# Fitting a minibinder to a Beggiatoa ferredoxin subunit

How does a small protein grip a surface where greasy side chains, opposite charges and exposed backbone lie side by side? Burying nonpolar surface is generally favorable, but burying a polar group costs energy unless a partner replaces the water it loses. This is the problem posed by our target, the ferredoxin subunit of nitrite reductase and ring-hydroxylating dioxygenase from Beggiatoa.

Target sequence: MKTPEQWIKVCPSDALIDRRHIIKEVLYDNQPESIIICRFEGQCYAYINRCVHMPKRLNCEHDIIFDLSGKFLRCSMHGIIYTPDTGTSQSTMCNGEQLKAVKVTEKEGMIYLNDKHIHELTK

Starting 63-residue binder: GEEEDDEYMELNPKETKLSVFLYNFIRDNYSELIRKLKPGITGFQLSRLIERIAPRIIKRLRQ

Co-folded model of the target and the binder:
């Protein structure tokens, strides 16, 4: 008997305010993985928490991810900045590379990860 | 209380372009020099230091 695809609760909608983020640990294709979920200009976006230039979590050195302007996500180790709505790197040397997007849905006051690659860690 | 360095500043599109350019230019070209001037600085501290430069320039341009 196959289990149905699971929508994984992240947090209530009002717990993730604009220019803030949450980290959720999951299984991605059966491997432990960290997901970053953020709100930018009212909308939720989710990405694999892995910098495009080095296999490091964006928050590996510190959990402040939005830059001082509030317009970009920043890797805490190397300072690469990304647009929150597309995950696109703004580095002049690697311009155009993107964080790997993960499906996130906000409905009825709750934020969920509902990506086919993602399952709850507690199994 | 008169220390305003970490206050968000809403930037228009041209100011945003300048900010991104300055941040990337300094990070890409002067990070090694900065690490020599301050041994042990973390990547996060370095990024925070660099990101504060554009707001200071923009504040002067707006005056």
């Amino acid at each position: 008997m196959k289990t149905p695809e699971q929508w994984i609760k992240v947090c209530p909608s009002d717990a993730l305010i604009d220019r803030r983020h949450i980290i959720k640990e999951v299984l991605y294709d059966n491997q432990p993985e960290s997901i970053i979920i953020c709100r930018f200009e009212g909308q939720c976006y989710a990405y694999i928490n892995r910098c495009v230039h080095m296999p490091k979590r964006l928050n590996c050195e510190h959990d402040i991810i939005f830059d001082l302007s509030g317009k970009f996500l920043r890797c805490s180790m190397h300072g690469i900045i990304y647009t929150p709505d597309t995950g696109t790197s703004q580095s002049t040397m690697c311009n155009g590379e993107q964080l790997k997007a993960v499906k996130v849905t906000e409905k009825e006051g709750m934020i969920y990860l509902n990506d086919k690659h993602i399952h709850e860690l507690t199994k | 209380g008169e220390e305003e360095d970490d206050e968000y500043m809403e930037l228009n599109p041209k100011e945003t372009k300048l900010s991104v350019f300055l941040y990337n230019f300094i990070r890409d070209n002067y990070s090694e020099l900065i690490r020599k001037l301050k041994p042990g600085i973390t990547g996060f501290q370095l990024s925070r230091l660099i990101e504060r430069i554009a707001p200071r320039i923009i504040k002067r341009l707006r005056q």

All structures and outcomes here come from computation, not from measurement.

The binder meets the target with two helices and an N-terminal loop. Each candidate carries one or two swaps and is compared with the baseline, the best design so far. Swapped residues always belong to the binder, and the residues they touch belong to the target.

## The two helices and the surface around Phe72 and Arg74

We begin with Ser19→Tyr in helix 1, where the serine has no lasting contact with the target. Predicted binding improves greatly over the starting design, and this candidate becomes the baseline. The tyrosine hydrogen-bonds to Asp67 and rests against Asp67, Ser69 and Phe72. It probably suits this mixed patch because it offers both a broad ring and a hydroxyl, at a distance serine cannot reach.

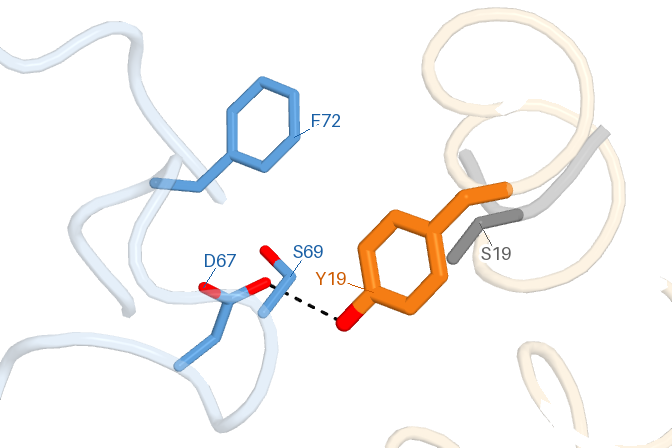
Ser19→Tyr beside target Asp67, Ser69 and Phe72, with the old side chain gray, the new one orange and target residues blue. Here and below, any dashes link polar atoms that lie close in one sampled model; only those that persist from model to model count as bonds in the text.

Next comes Gly43→Asn/Ser47→Trp in helix 2. The glycine's backbone hydrogen-bonds to Glu61, and the serine touches Arg74. Under this pair, predicted binding is better, and both swaps are kept. Asn43 hydrogen-bonds to Glu61, while Trp47 spreads over Arg74 and Ser76 through Gly79, bonding to the backbone of Ser76. The added coverage plausibly outweighs the backbone hydrogen bonds that binder Phe44 loses, though we cannot divide the credit between the swaps.

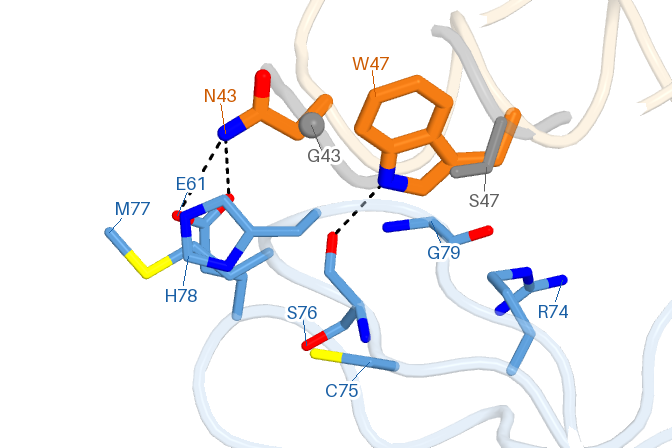
Gly43→Asn/Ser47→Trp with target Glu61 and the stretch from Arg74 to Gly79.

Glu51→Gln alters a helix 2 residue that forms a salt bridge with Arg74, hydrogen-bonds to the backbone of Leu68 and lies close to the like-charged Asp67. The prediction marks this swap as strongly affinity-reducing, and the baseline stands. The candidate has no reliable placement on the target. Since glutamine is nearly the same size, the likely cause is the missing charge: pairing with Arg74 seems to matter more than relieving repulsion from Asp67.

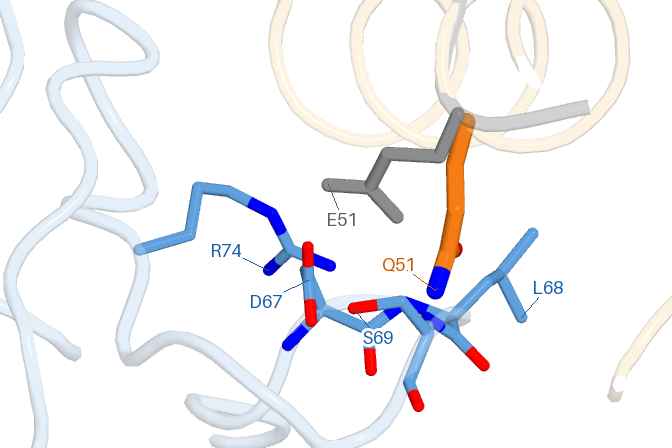
Glu51→Gln, overlaid on the earlier design's pose, near target Asp67, Leu68 and Arg74.

In Arg27→Asn, the original helix 1 arginine leans on Gly79 and hydrogen-bonds to its backbone. The computed change in binding is essentially nil, so arginine stays. Asparagine bonds to the backbone of His78, suggesting that this site does not need a long, positive side chain.

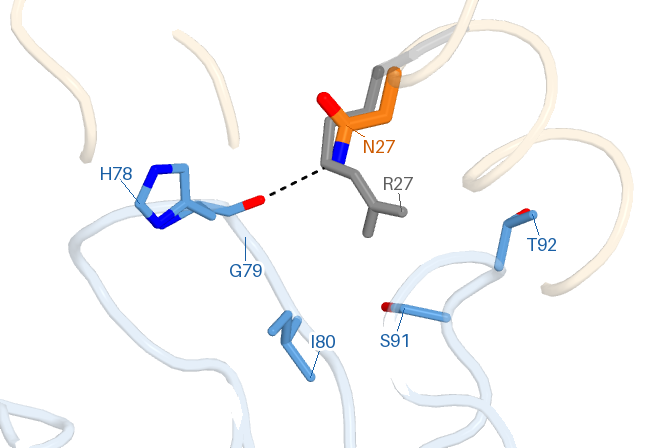
Arg27→Asn near target His78, Gly79 and Ser91.

Tyr19→His exchanges the ring that touches Ser69 and Phe72 and hydrogen-bonds to Asp67. Predicted binding deteriorates, and tyrosine is retained. Histidine keeps the same partners, so the contacts alone do not explain the loss. Its smaller, more polar ring may cover the patch less well.

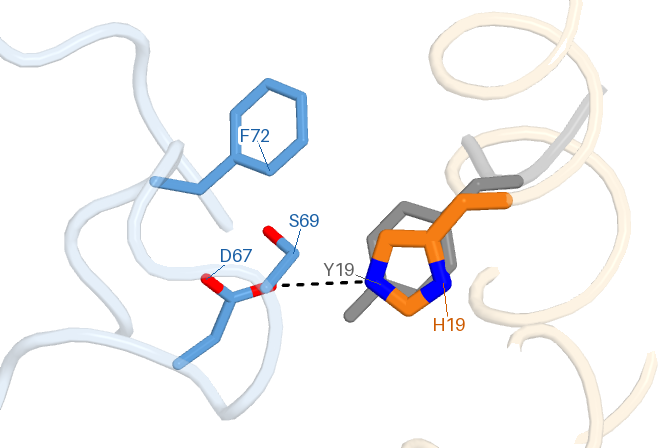
Tyr19→His against target Asp67, Ser69 and Phe72.

## Helix 2 between Glu61 and Leu68

Pro55→Leu changes a residue that makes no consistent contact. With this swap, binding is predicted to be better, and leucine joins the baseline. It settles against Leu68 and Ser69, giving the target's leucine a nonpolar partner. Removing proline may also steady the helix by restoring a backbone NH.

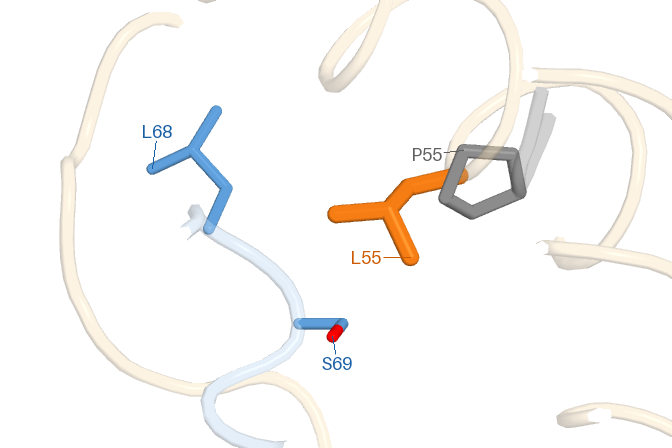
Pro55→Leu beside target Leu68 and Ser69.

Glu51→Asn/Leu55→Phe replaces both the salt-bridge partner of Arg74 and the leucine lying against Leu68 and Ser69. The pair is computed to be affinity-reducing and is dropped. Phe55 touches the same residues as leucine, and Asn51 still bonds to the Leu68 backbone, but its link to Arg74 is only a neutral hydrogen bond. Binder Asn43 also loses Glu61. The missing charge is a reasonable suspect, although phenylalanine may contribute.

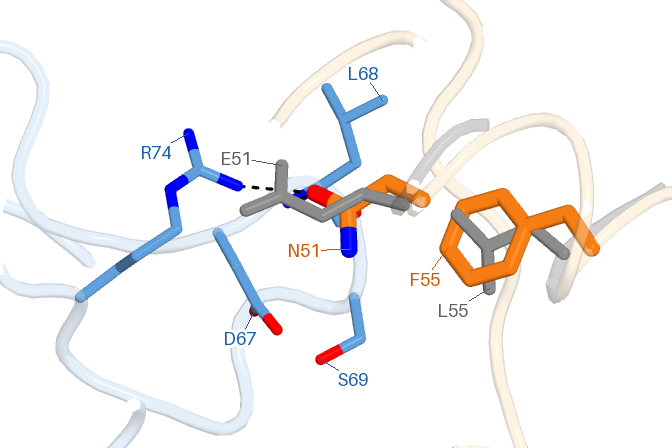
Glu51→Asn/Leu55→Phe with target Asp67, Leu68, Ser69 and Arg74.

Now consider Arg27→Lys/Asn43→Val. In this baseline, the arginine bonds to the backbone of His78 and Gly79, while the asparagine bonds to Glu61 and touches Met77. The predicted change in binding is a large decrease, and neither swap is kept. No trustworthy complex emerges, so there are no new contacts to read. Valine's side chain cannot hydrogen-bond and favors helices only weakly, but its effect is not separated from lysine's.

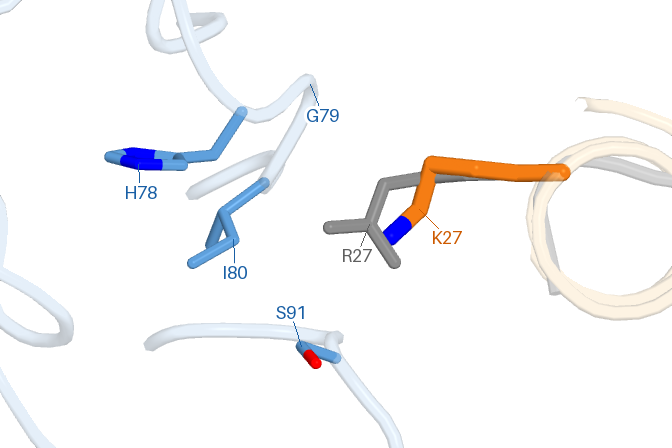
Arg27→Lys, with the variant overlaid on the earlier pose, near target His78 and Gly79.

## The N-terminal loop and the helix contacts

Tyr8→Phe removes the hydroxyl from a loop residue resting against the target's Arg19, Ser69 and Gly70. Predicted binding holds steady, and the baseline is unchanged. Phenylalanine still reaches Arg19 and Ser69, so the hydroxyl appears dispensable.

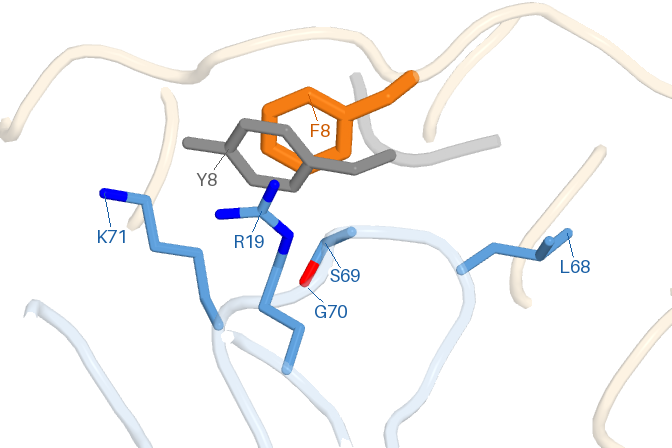
Tyr8→Phe near target Arg19, Ser69 and Gly70.

Met9→Phe/Asn43→Gly combines a loop residue that only grazes Ser69 with the asparagine that engages Glu61 and Met77. Under these swaps, predicted binding is far worse, and both are discarded. Neither new residue holds a contact, and binder Tyr8 loses the target's Arg19. Glycine gives up the hydrogen bond to Glu61 and may loosen helix 2, but this candidate alone cannot assign the blame.

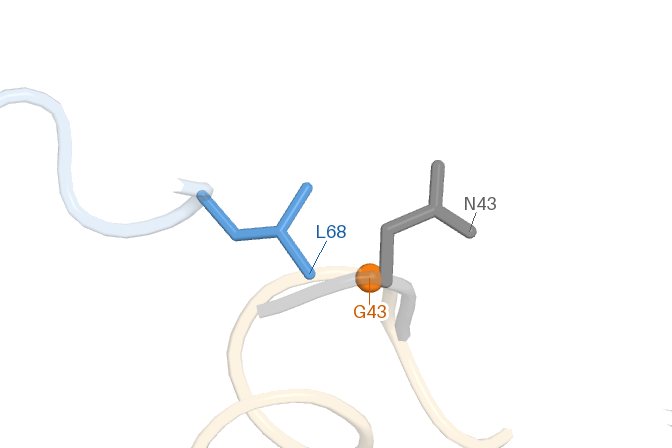
Asn43→Gly, with the old binder overlaid on the new pose and target Leu68 drawn.

Val20→Thr puts a hydroxyl in place of a methyl on a helix 1 residue that touches Phe72. The prediction is affinity-neutral, so valine remains. Threonine only brushes Phe72, Ile81 and Gln90. Its similar branched shape may be enough here.

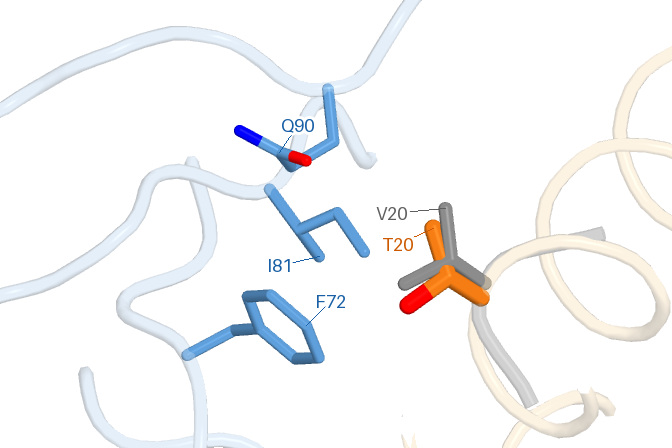
Val20→Thr near target Phe72, Ile81 and Gln90.

With Asp5→Tyr, we change a loop residue that has no regular partner on the target. The computed change in binding is negligible, and the swap is not adopted. Tyrosine finds no partner either, and a large ring presumably adds little without a surface to cover.

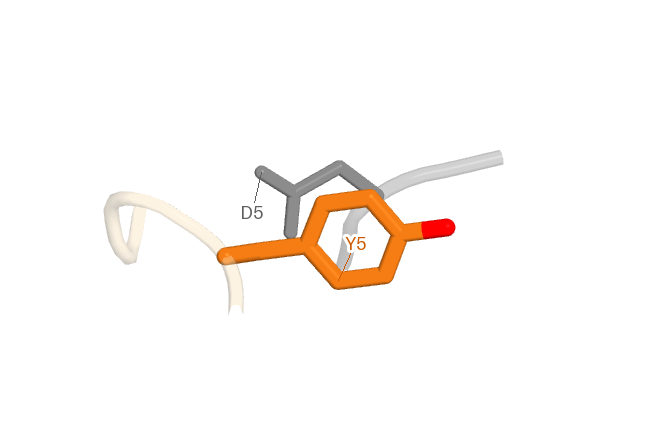
Asp5→Tyr, with the old binder overlaid on the new pose and no target residue close enough to draw.

Phe44→Asn/Glu51→Gln alters two helix 2 residues: the ring lying against His62, Ile64 and Arg74, and the glutamate paired with Arg74. Predicted binding deteriorates sharply, leaving the baseline in place. Asn44 hydrogen-bonds to Arg74 and, through its backbone, to Glu61, but no longer reaches Ile64. Gln51 keeps the Leu68 backbone bond without the salt bridge. Because Glu51→Gln alone already causes a large predicted loss, we learn little about position 44.

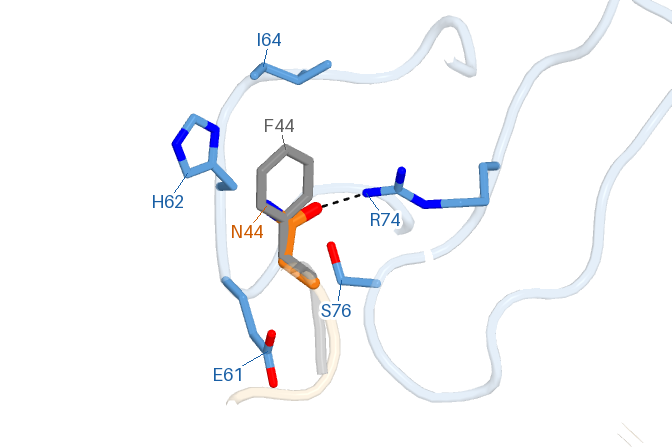
Phe44→Asn with target Glu61, His62, Ile64 and Arg74.

Asp6→Tyr changes a loop residue in glancing contact with Leu68. Binding to the target is predicted to be unaffected, and aspartate stays. As at position 5, the tyrosine forms no lasting contact, probably because this part of the loop lies at the margin of the interface.

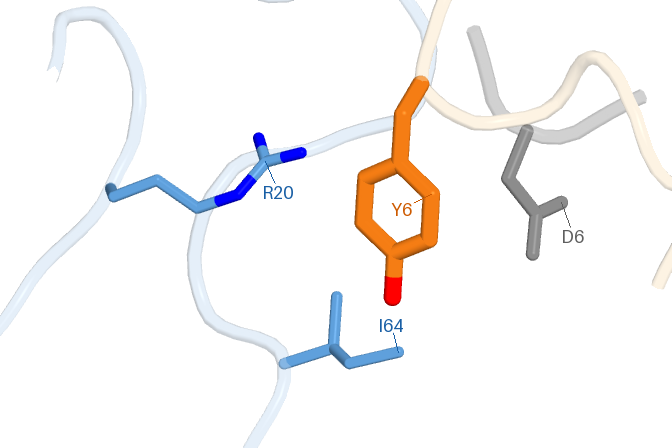
Asp6→Tyr, with the old binder overlaid on the new pose and target Arg20 and Ile64 drawn.

Asn43→Gly/Glu51→Gln replaces the side chains that bond to Glu61 and Arg74, respectively. The pair is computed to be strongly affinity-reducing and is set aside. Gly43 reaches Glu61 through its backbone, and Gln51 hydrogen-bonds to both Arg74 and the Leu68 backbone. Having hydrogen bonds to the same partners seems insufficient, which fits a need for negative charge at 51, though glycine may share the cost.

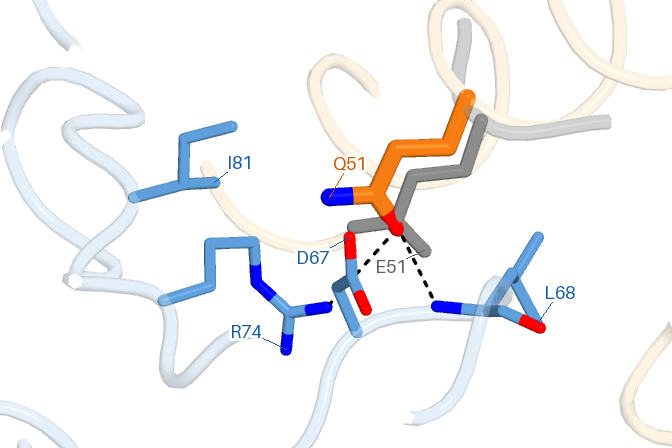
Glu51→Gln with target Asp67, Leu68, Arg74 and Ile81.

Met9→Phe now appears alone, replacing the methionine that skims Ser69. The predicted change in binding is about zero, and methionine is retained. Phenylalanine again has no stable contact. This result points to Asn43→Gly as the main cause of the earlier Met9→Phe/Asn43→Gly loss, unless the two swaps interact.

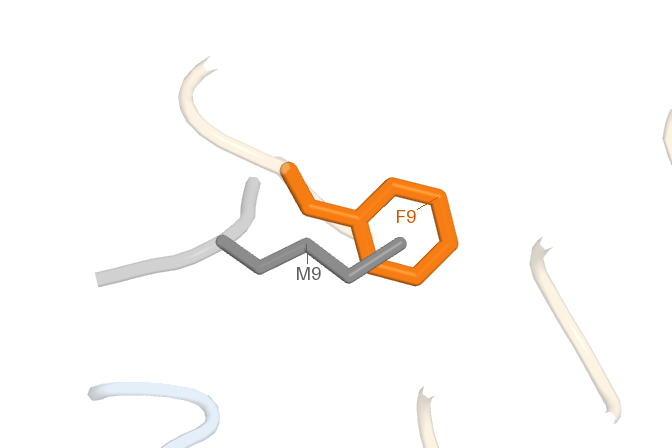
Met9→Phe, with no target residue near enough to be drawn.

## The surfaces around Asp67 and Gly79

Tyr19→Trp/Glu51→Asp changes the ring that bonds to Asp67 and the acid that pairs with Arg74. Predicted binding holds level with the baseline, which we keep. Tryptophan loses the hydrogen bond but lies against Asp67, Phe72 and Ile81. Aspartate preserves both the salt bridge and the Leu68 backbone bond. A large ring and a negative charge may be the essentials at these sites, although opposing effects could be cancelling.

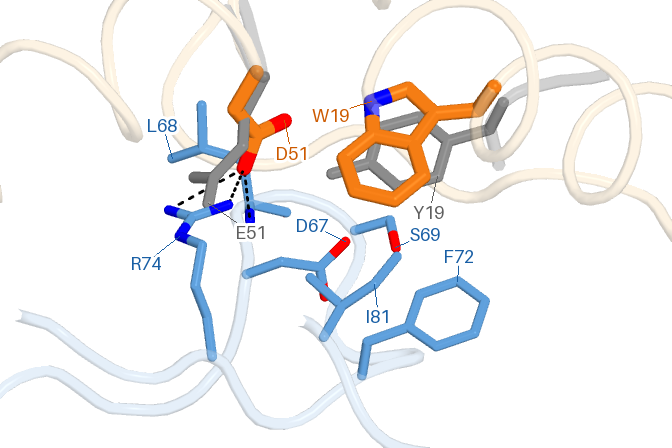
Tyr19→Trp/Glu51→Asp with target Asp67, Leu68, Phe72, Arg74 and Ile81.

Arg27→Phe replaces the arginine that touches Gly79 and bonds to the backbone there and at His78. Under this swap, predicted binding is better, and the candidate becomes the baseline. Phenylalanine rests on Gly79 without those hydrogen bonds, while binder Tyr23 stops lying against that residue. Glycine leaves its backbone exposed, and a flat ring may cover it more favorably than a flexible, charged chain does.

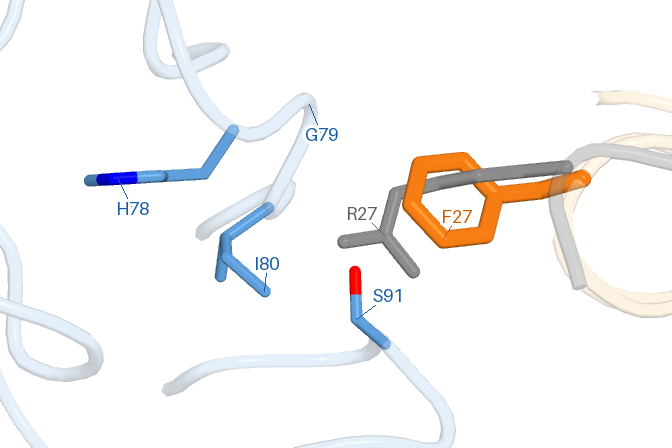
Arg27→Phe beside target His78, Gly79 and Ser91.

Phe27→Tyr/Glu51→Arg adds a hydroxyl to the ring over Gly79 and reverses the charge facing Arg74. The prediction is a large loss of affinity, and the baseline stands. The candidate cannot be placed on the target with confidence. Arginine would set a positive charge against Arg74, a likely cause given the other swaps at 51, but tyrosine's own effect remains unknown.

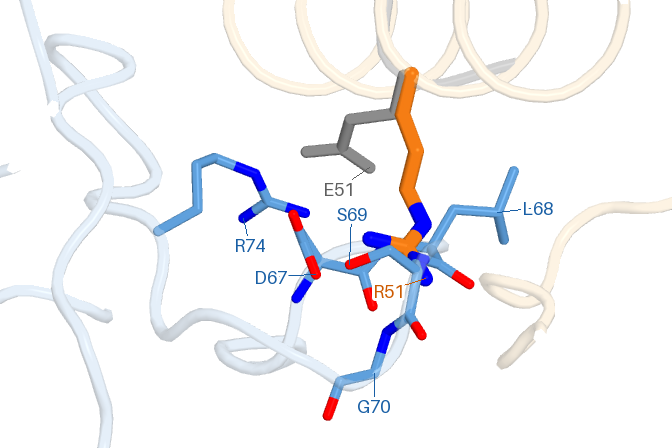
Glu51→Arg, with the variant overlaid on the earlier pose, near target Asp67, Leu68 and Arg74.

## The whole interface

The best design carries Ser19→Tyr/Arg27→Phe/Gly43→Asn/Ser47→Trp/Pro55→Leu. Its modelled interface is confident, and it is predicted to bind far better than the starting design.

Final sequence: GEEEDDEYMELNPKETKLYVFLYNFIFDNYSELIRKLKPGITNFQLWRLIERIALRIIKRLRQ

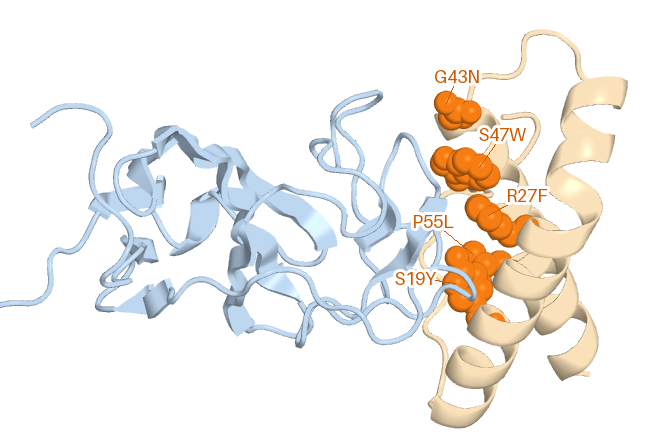
The final complex, with the target pale blue, the binder pale orange and the side chains that differ from the start as orange spheres.

On helix 1, the predictions favor a large aromatic residue at 19, covering the target's Asp67 and Phe72, and phenylalanine at 27 over Gly79. Binder Tyr23 and Asn24 add hydrogen bonds to the target backbone, but their importance is untested.

On helix 2, they favor asparagine at 43 facing Glu61, together with tryptophan at 47 across the stretch from Arg74 to Gly79. Binder Phe44 covers His62 and Ile64, though it is never varied alone. Position 51 calls for a carboxylate to pair with Arg74, and position 55 for a nonpolar side chain such as leucine beside Leu68.

The predictions argue most consistently against neutralizing or reversing the charge at 51. They also disfavor serine or histidine at 19 and, with Trp47 present, a return to glycine at 43. Aromatic swaps at loop positions 5, 6 and 9 bring no computed benefit. In these models, the target rewards added bulk where a side chain has a surface to rest on and the salt bridge to Arg74 is preserved.